Lecture notes: reworking an antibody against a DUF4258 domain-containing protein

The target is a DUF4258 domain-containing protein, and the binder is an antibody Fv with one heavy-chain and one light-chain variable domain, each numbered sequentially from its first residue.

Target sequence: MEHDEESIIKNTRFRAHALQRMFQRRIQKDAVYQILVSGEVLEEYPDDLPYPSRLIMGWHEGRPLHVVAAFDSAERKEIVITVYEPDPNKWDLGLRRRRR

Starting design: VH: EVQLVESGGGLVQPGGSLRLSCAASGFSFEYYSIHWVRQAPGKGLEWVASIIAKFGSTYYADSVKGRFTISADTSKNTAYLQMNSLRAEDTAVYYCARFSRRRSGYLKSYWGQGTLVTVSS VL: DIQMTQSPSSLSASVGDRVTITCRASQSIYDNLAWYQQKPGKAPKLLIYSADTLESGVPSRFSGSRSGTDFTLTISSLQPEDFATYYCQQYLDFSPLTFGQGTKVEIK

Computed backbone of the complex, before any changes:
Amino acid sequence: MEHDEESIIKNTRFRAHALQRMFQRRIQKDAVYQILVSGEVLEEYPDDLPYPSRLIMGWHEGRPLHVVAAFDSAERKEIVITVYEPDPNKWDLGLRRRRR
Amino acid sequence: EVQLVESGGGLVQPGGSLRLSCAASGFSFEYYSIHWVRQAPGKGLEWVASIIAKFGSTYYADSVKGRFTISADTSKNTAYLQMNSLRAEDTAVYYCARFSRRRSGYLKSYWGQGTLVTVSS
Amino acid sequence: DIQMTQSPSSLSASVGDRVTITCRASQSIYDNLAWYQQKPGKAPKLLIYSADTLESGVPSRFSGSRSGTDFTLTISSLQPEDFATYYCQQYLDFSPLTFGQGTKVEIK
């Protein structure tokens, strides 16, 4: 089921480290919400604890951004773990695949 | 159903000001990006500005930065474009639009009917 | 900023003709491309999104395709109601959101 902007904005929490990274790198919350709504899932981490998570990519103001978010299925909430601009030395295929 | 209705266009002299309104209905306005897109006579479409009212986030095309201000009043479900220091090249039909992309790649695209701004001596 | 270069700027065609319009993106936008139809005095109408997916209610004579950063709108058999101006739009990045310059399709 796809989420719209209203649903994502109402049902997303940010971990403190994600907020700290966003502040340091001048990444706005609206960029993260747009990526949660319409971003491309690059990797899934089904064994992550306490909740499964995934890596999602999107673009905002000409910046490629990666968002790692967990999903609490019981509460139907997204939990933003980290946000960063991918390093092209660590990512290829247009910043979508980890380099080996 | 989503509806967007523009108003406030008219004739104005160079250097003058106008305020355009975009009245929205059929959705919870404050959570969605609202865009202004203009079209000069006989010319193509040009994005001008956007706002997400919930966050107060605003974005502008370089051609209008410092002259135009986008804002919103969520109690009225209305976005505004305050246009100052108007120039002849600002003459256009101004559309209010909502664009939303979904994860599947589906694009939701809603447009108003447009309002004409003419900047002429 | 992502630039969209659209061609031709205009073309003349007859009812029944096959019409092809192209857009090129200045960088990869993947499938984040839409095509719009605009008639005089009207707002643009979405025809195609995701490069090749028809919007609901759009006739099957319209189709879209992508090869790398090159995108094509095709009208397989032009109808009288298809005389209009067509625009491509990239939506990878909404800040800025950019459009092609447009292609006017006129009666020959």
């Amino acid at each position: 089921m796809e989420h719209d902007e209203e649903s994502i904005i109402k049902n997303t929490r940010f971990r403190a480290h994600a907020l700290q990274r966003m502040f340091q790198r001048r990444i706005q919350k609206d960029a993260v919400y747009q990526i949660l709504v319409s971003g491309e899932v690059l990797e899934e981490y089904p064994d992550d604890l306490p909740y499964p998570s995934r890596l999602i990519m999107g673009w905002h103001e000409g910046r490629p951004l990666h968002v790692v978010a967990a999903f609490d299925s019981a509460e139907r909430k997204e939990i933003v773990i980290t946000v960063y601009e991918p390093d092209p030395n660590k990512w290829d295929l247009g910043l979508r695949r980890r380099r080996r | 159903e989503v509806q967007l209705v523009e108003s406030g266009g008219g004739l104005v002299q160079p250097g003058g000001s106008l305020r355009l309104s975009c009245a929205a209905s059929g959705f919870s306005f404050e959570y969605y990006s609202i865009h202004w897109v203009r079209q000069a006579p006989g010319k193509g479409l040009e994005w001008v500005a956007s706002i997400i009212a919930k966050f107060g986030s605003t974005y502008y095309a370089d051609s209008v930065k410092g002259r135009f201000t986008i804002s919103a009043d969520t109690s009225k479900n209305t976005a505004y474009l305050q246009m100052n220091s108007l120039r002849a090249e600002d003459t256009a039909v101004y559309y209010c639009a909502r664009f939303s992309r979904r994860r599947s790649g589906y694009l939701k695209s809603y447009w108003g009917q447009g309002t004409l701004v003419t900047v002429s001596s | 900023d992502i630039q969209m270069t659209q061609s031709p700027s205009s073309l003349s065609a007859s009812v029944g003709d096959r019409v092809t319009i192209t857009c090129r993106a200045s960088q990869s936008i993947y499938d984040n491309l839409a095509w719009y139809q605009q008639k005089p005095g009207k707002a643009p109408k979405l025809l195609i999104y995701s490069a090749d997916t028809l919007e609901s209610g759009v006739p099957s004579r319209f189709s879209g395709s992508r090869s790398g950063t090159d995108f094509t709108l095709t009208i397989s058999s032009l109808q009288p109601e298809d005389f209009a101006t067509y625009y491509c739009q990239q939506y990878l990045d909404f800040s800025p959101l950019t459009f092609g310059q447009g292609t006017k399709v006129e009666i020959k």

Every structure and every outcome below was computed, not measured: the complexes were predicted, and the designs were ranked on their predicted interfaces.

The first design carried the light-chain replacement L92N, and the interface with the target after L92N is plausibly far less stable, by prediction. Light-chain Leu92 sits in the third light-chain loop, where it rested against the target's Trp59. With Asn92 the prediction no longer placed the antibody reliably, so there are no new contacts to read. A likely reason is polarity: asparagine offers a polar group where leucine had offered a greasy surface to an aromatic ring. The starting design remained the running best.

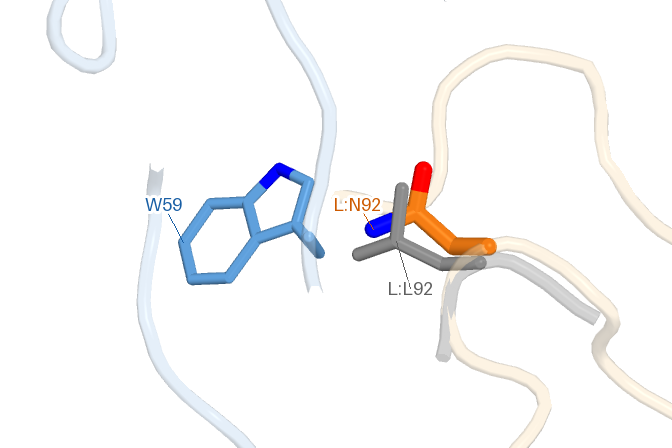
Light-chain L92N laid onto the earlier design's pose, with the old side chain in gray, the new one in orange and the target's Trp59 in blue. Each close-up shows one of several predicted models, with close polar atoms joined by dashes; the text goes by what most predictions agree on, which may be fewer bonds.

The second design made the heavy-chain replacement K54Y. Should K54Y be adopted, the target is predicted to be held more tightly. Residue 54 lies in the second heavy-chain loop, and the original Lys54 only grazed the target's Ile9. Tyr54 settled firmly against that isoleucine, and its neighbor, heavy-chain Phe55, added a contact with the target's Lys29. The hydrogen bond from heavy-chain Ser28 to the target's Glu6 was lost. The gain probably reflects the larger aromatic surface that tyrosine brings to a hydrophobic residue. K54Y was carried forward into the running best.

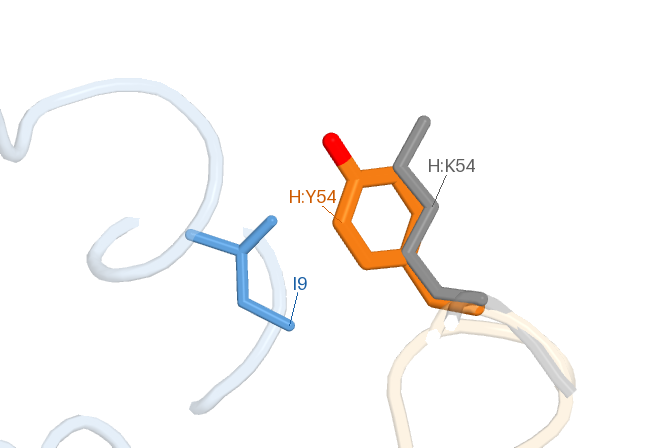
Heavy-chain K54Y beside the target's Ile9.

The third design tested the light-chain replacement F94Y. Status of F94Y: predicted affinity about the same as that of the running best. Light-chain Phe94, in the third loop, had no lasting contact with the target, and Tyr94 managed only a slight touch on the target's Gln34. So small a change in contact fits a flat result. The replacement was not kept, and the running best still had Phe94.

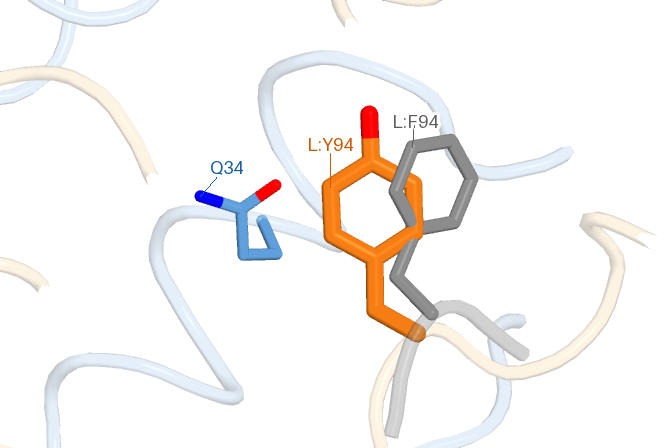
Light-chain F94Y near the target's Gln34.

The fourth design made the heavy-chain replacement Y32I. It seems that Y32I, when placed in the running best, is strongly unfavorable to predicted binding. Tyr32, in the first heavy-chain loop, made a hydrogen bond to the target's Asp4 and lay against Glu5 and Glu6. With Ile32 the model lost any dependable placement of the antibody. Isoleucine's side chain cannot form hydrogen bonds, which probably makes it a poor partner for this acidic stretch of the target. The running best was unchanged.

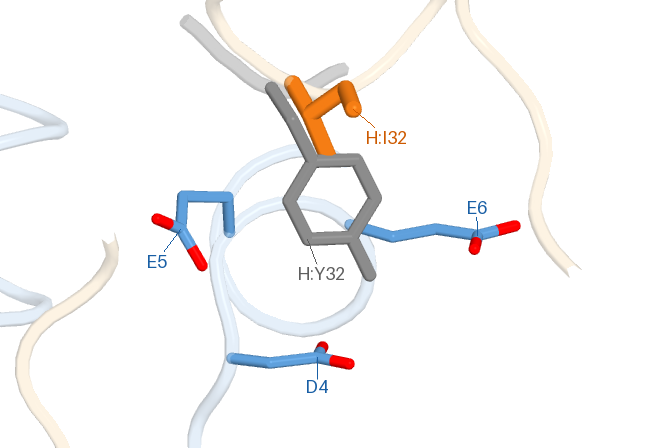
Heavy-chain Y32I laid onto the earlier design's pose, with the target's Asp4, Glu5 and Glu6.

The fifth design carried the light-chain replacement D93Y, and D93Y is likely a setback, according to the prediction. In the running best, light-chain Asp93 touched the target's Trp59 and His60, and its side chain hydrogen-bonded to the backbone of Glu61 and Gly62. Tyr93 kept only the contact with Trp59. The heavy chain shifted its bonding as well: Ser28 and Tyr32 each gained a hydrogen bond to Glu6, while Tyr59 lost one to Gln28 and Ser100 lost one to Glu5. The loss of aspartate's hydrogen bonds to the target's backbone is the likeliest cause of the decline. Asp93 stayed in the running best.

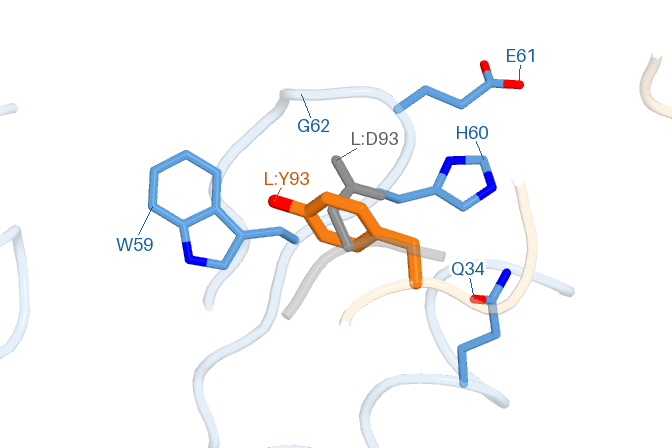
Light-chain D93Y with the target's Gln34, Trp59, His60, Glu61 and Gly62.

The sixth design made the heavy-chain replacement F55D. The interface with the target after F55D is plausibly far less stable, again by prediction. Phe55, in the second heavy-chain loop, had nestled among four target residues: Ile9, Lys29, Asp30 and Tyr33. Asp55 left the model without a trustworthy pose. The likely reason is that the aromatic ring was gone, and a small charged group could not cover the same surface. The running best kept Phe55.

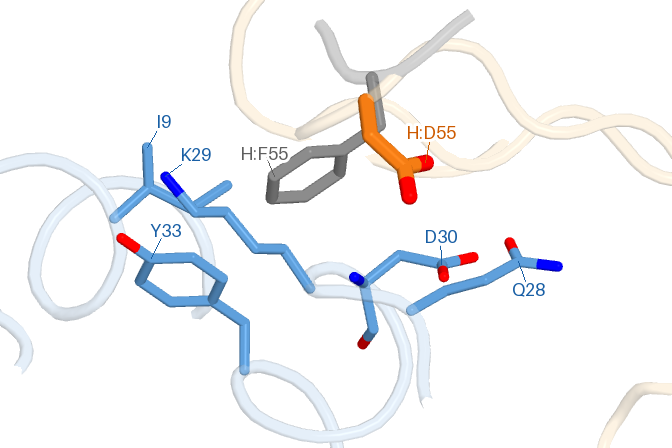
Heavy-chain F55D laid onto the earlier design's pose, with the target's Ile9, Gln28, Lys29, Asp30 and Tyr33.

The seventh design combined four replacements: heavy-chain S28D, R101K and R102G, and light-chain D93S. Should the four be adopted together, the target is predicted to be held more weakly. Asp28 placed a negative charge near the target's Glu6. Lys101 still lay against the target's Ser38, but it lacked the hydrogen bond that Arg101 had made to that residue's backbone. Gly102 gave up Arg102's contact with the target's Glu2 for a faint touch on Val37 and Ser38. Ser93 kept Trp59 but lost His60 and the hydrogen bonds to the backbone of Glu61 and Gly62, the same losses seen with Tyr93. That repetition makes position 93 a suspect, but with four changes at once the blame cannot be assigned. None was kept.

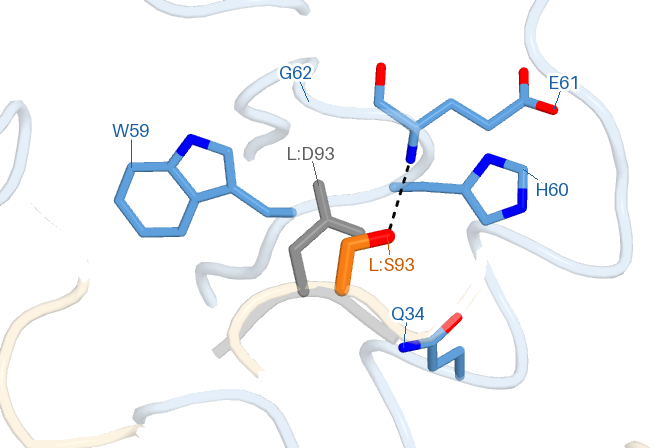
Light-chain D93S, one of four replacements in this design, with the target's Gln34, Trp59, His60, Glu61 and Gly62.

The eighth design tested the light-chain replacement S95P. Status of S95P: predicted affinity roughly level with the running best. Ser95, in the third light-chain loop, lay against the target's Glu61 and shared a backbone-to-backbone hydrogen bond with it. Pro95 held no lasting contact, and heavy-chain Tyr59 lost its hydrogen bonds to Gln28 and His60. On paper that is a considerable loss, and the contacts do not explain why the outcome stayed flat. Ser95 remained in the running best.

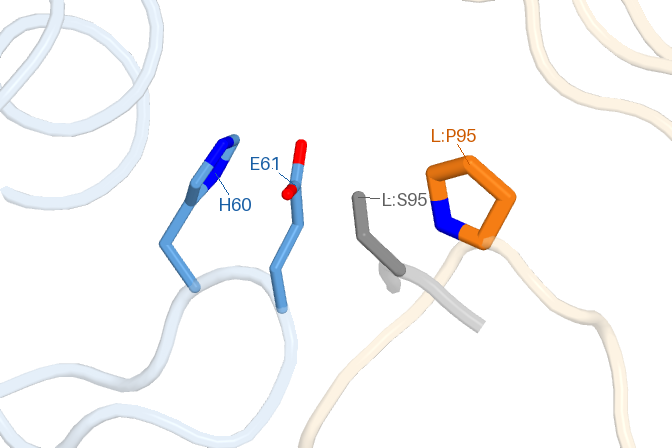
Light-chain S95P beside the target's His60 and Glu61.

The ninth design took the heavy-chain replacement S28D by itself. It seems that S28D, when placed in the running best, is inconsequential for predicted binding. Ser28, in the first heavy-chain loop, made only slight contact with the target's Glu6, and Asp28 set a like charge near it. Repulsion might have been expected, but none showed in the outcome, perhaps because little was at stake at this position. The running best kept Ser28.

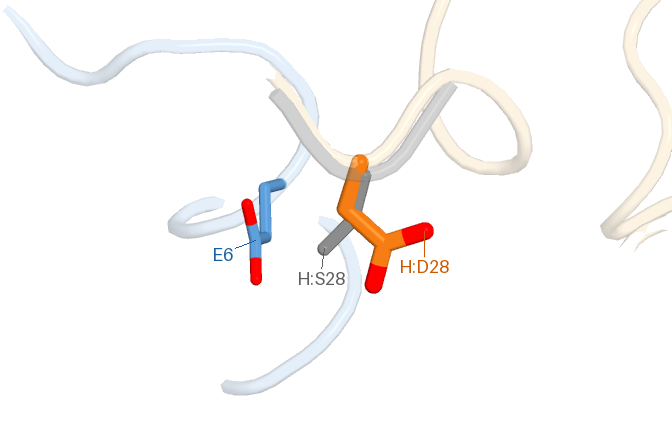
Heavy-chain S28D near the target's Glu6.

The tenth design joined four replacements: heavy-chain R101F and Y106W, and light-chain Y30F and S95P. The combination is likely an improvement, as predicted. Phe101 made only light contact with the target's Glu5, Val37 and Ser38, and it gave up Arg101's hydrogen bond to the backbone of Ser38. Residue 106 had no lasting target contact before or after. Phe30 stayed against the target's Arg96, as Tyr30 had been. Pro95 now lay against both His60 and Glu61. Elsewhere, heavy-chain Arg102 gained a hydrogen bond to the backbone of His3 and a contact with Val37, while Ser100 lost its hydrogen bond to Glu5. S95P alone had been neutral, so the gain belongs to the set, and no single member can be credited. All four were carried forward.

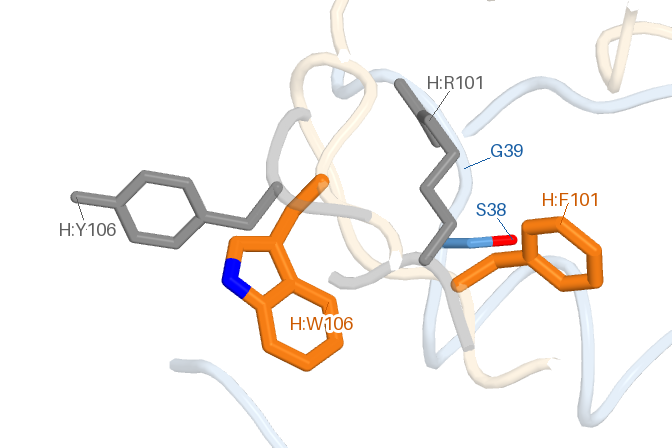
Heavy-chain R101F and Y106W, two of four replacements in this design, with the target's Ser38 and Gly39.

The eleventh design returned to the light-chain replacement F94Y in this new setting. The interface with the target after F94Y is plausibly more stable, by prediction. Phe94 now rested against the target's Gln34. Tyr94 kept that contact, added a backbone hydrogen bond to Gln34 and formed another hydrogen bond to Ser38. Heavy-chain Arg102 lost its recent contacts with His3 and Val37. Tyrosine's hydroxyl group, which phenylalanine lacks, probably helped among these polar neighbors. The same replacement had been neutral earlier, so its value appears to depend on its surroundings. F94Y joined the running best.

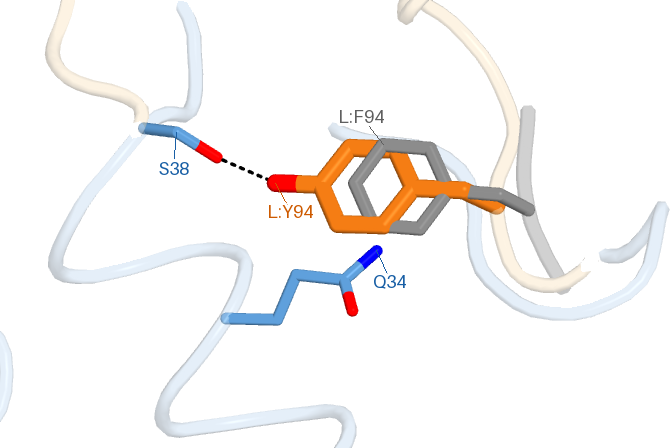
Light-chain F94Y with the target's Gln34 and Ser38.

The twelfth design made the heavy-chain replacement F55P. Should F55P be adopted, the target is predicted to be held much more weakly. Phe55 still lay among the target's Ile9, Lys29, Asp30 and Tyr33, and with Pro55 the predicted placement again became unreliable. Proline is uncharged, so the aspartate's charge is not needed to explain the earlier failure here; loss of the aromatic ring plausibly accounts for both. Phe55 stayed.

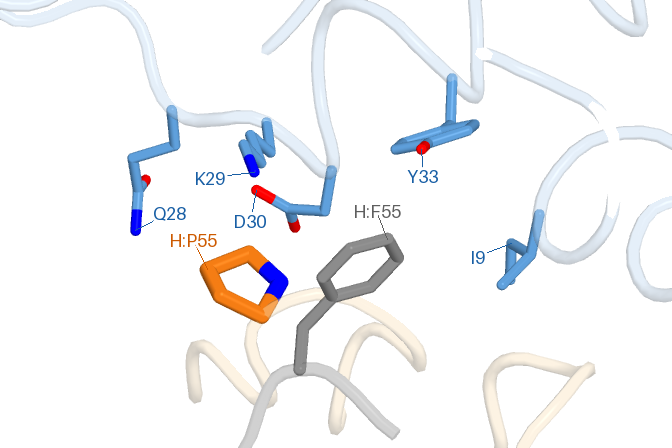
Heavy-chain F55P laid onto the earlier design's pose, with the target's Ile9, Gln28, Lys29, Asp30 and Tyr33.

The thirteenth design repeated the heavy-chain replacement S28D in the newer background. Status of S28D: predicted affinity essentially unchanged from the running best. This time Ser28 had a hydrogen bond to the target's Glu6 to lose, and Asp28 replaced it with a nearby like charge. Heavy-chain Ser100 gained a hydrogen bond to Glu5, which may have offset the loss. Ser28 was retained.

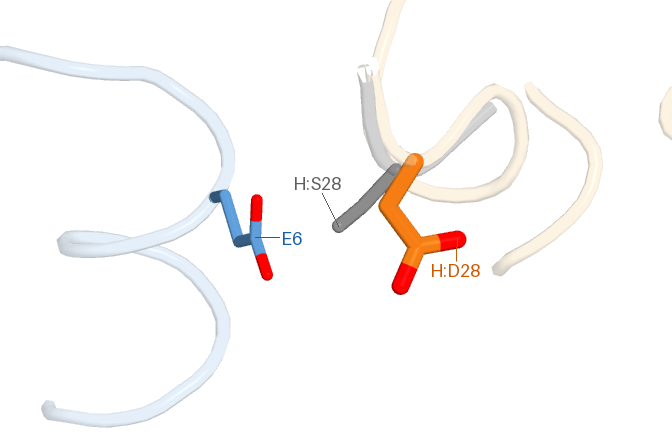
Heavy-chain S28D near the target's Glu6, in the later background.

The fourteenth design reversed one earlier change with the light-chain replacement P95S. It seems that P95S, when placed in the running best, is unfavorable to predicted binding. Pro95 had rested against the target's His60 and Glu61, whereas Ser95 made only faint contact with Glu61. Light-chain Tyr94 also lost its backbone hydrogen bond to Gln34. Serine's smaller side chain probably covers less of the target here. Pro95 stayed in the running best.

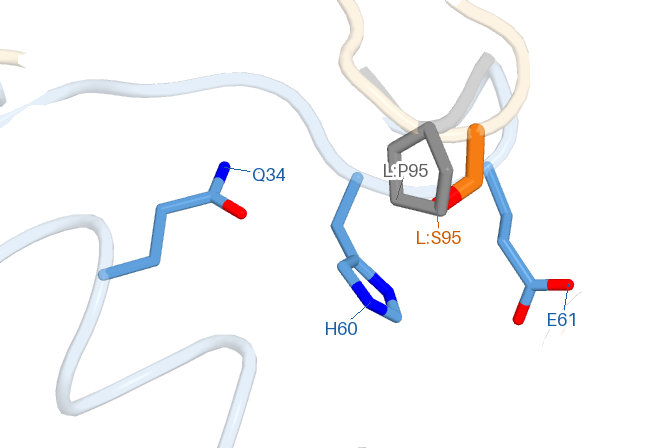
Light-chain P95S with the target's Gln34, His60 and Glu61.

The fifteenth design combined heavy-chain S28T with light-chain F30Y, Y94F and P95S. The combination is likely a setback, on the computed ranking. Thr28 kept the hydrogen bond to the target's Glu6 and added contact with it, and Tyr30 stayed against Arg96. Phe94 kept Gln34 but lost both hydrogen bonds that Tyr94 had made, and Ser95 gave up His60. The changes at 94 and 95 are the likelier causes, since each undid a feature favored in this background, but the combination does not separate their shares. None was adopted.

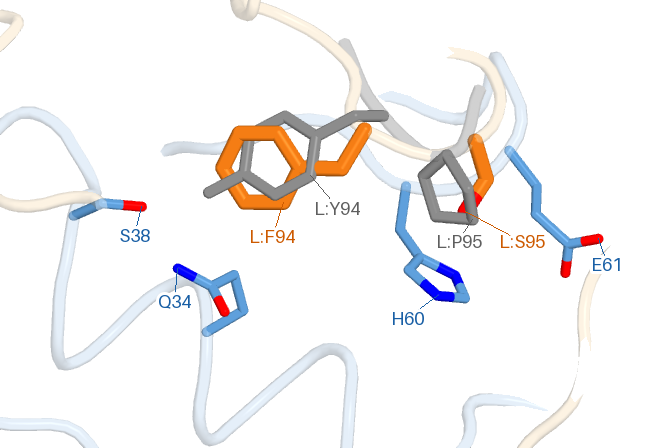
Light-chain Y94F and P95S, two of four replacements in this design, with the target's Gln34, Ser38, His60 and Glu61.

The overall best was therefore the eleventh design, which carries heavy-chain K54Y, R101F and Y106W and light-chain Y30F, F94Y and S95P. It was predicted to be far better than the starting design.

Final design: VH: EVQLVESGGGLVQPGGSLRLSCAASGFSFEYYSIHWVRQAPGKGLEWVASIIAYFGSTYYADSVKGRFTISADTSKNTAYLQMNSLRAEDTAVYYCARFSFRRSGWLKSYWGQGTLVTVSS VL: DIQMTQSPSSLSASVGDRVTITCRASQSIFDNLAWYQQKPGKAPKLLIYSADTLESGVPSRFSGSRSGTDFTLTISSLQPEDFATYYCQQYLDYPPLTFGQGTKVEIK

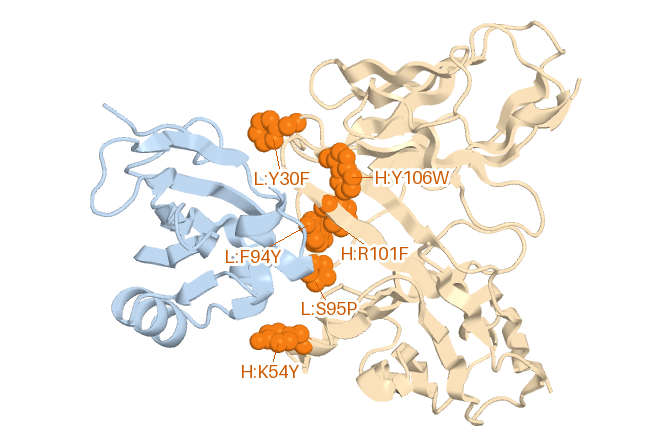
The whole final complex, with the target in pale blue, the binder in pale orange and the side chains that differ from the start as orange spheres.

What this target appears to want, as far as the predictions go, is aromatic and hydrophobic side chains at a few fixed points, with hydrogen-bonding groups around them. On the heavy chain, the predictions favor an aromatic ring at position 55, among the target's Ile9, Lys29, Asp30 and Tyr33, where both aspartate and proline failed badly. They favor tyrosine at 54 against Ile9, and tyrosine at 32 beside the acidic Asp4, Glu5 and Glu6, where isoleucine did very poorly. Position 28 tolerated aspartate twice, so it offers little leverage.

On the light chain, the predictions favor a greasy residue at 92 against Trp59, and asparagine there is best avoided. Aspartate at 93 looks worth keeping for its hydrogen bonds to the backbone of Glu61 and Gly62; tyrosine was worse there, and serine was worse only as part of a group. Tyrosine at 94 and proline at 95 are favored in the final background, though each was neutral when first tried alone. The separate effects of R101F, Y106W and Y30F remain unknown. The broader lesson is that a neutral replacement may deserve a second trial once its surroundings have changed.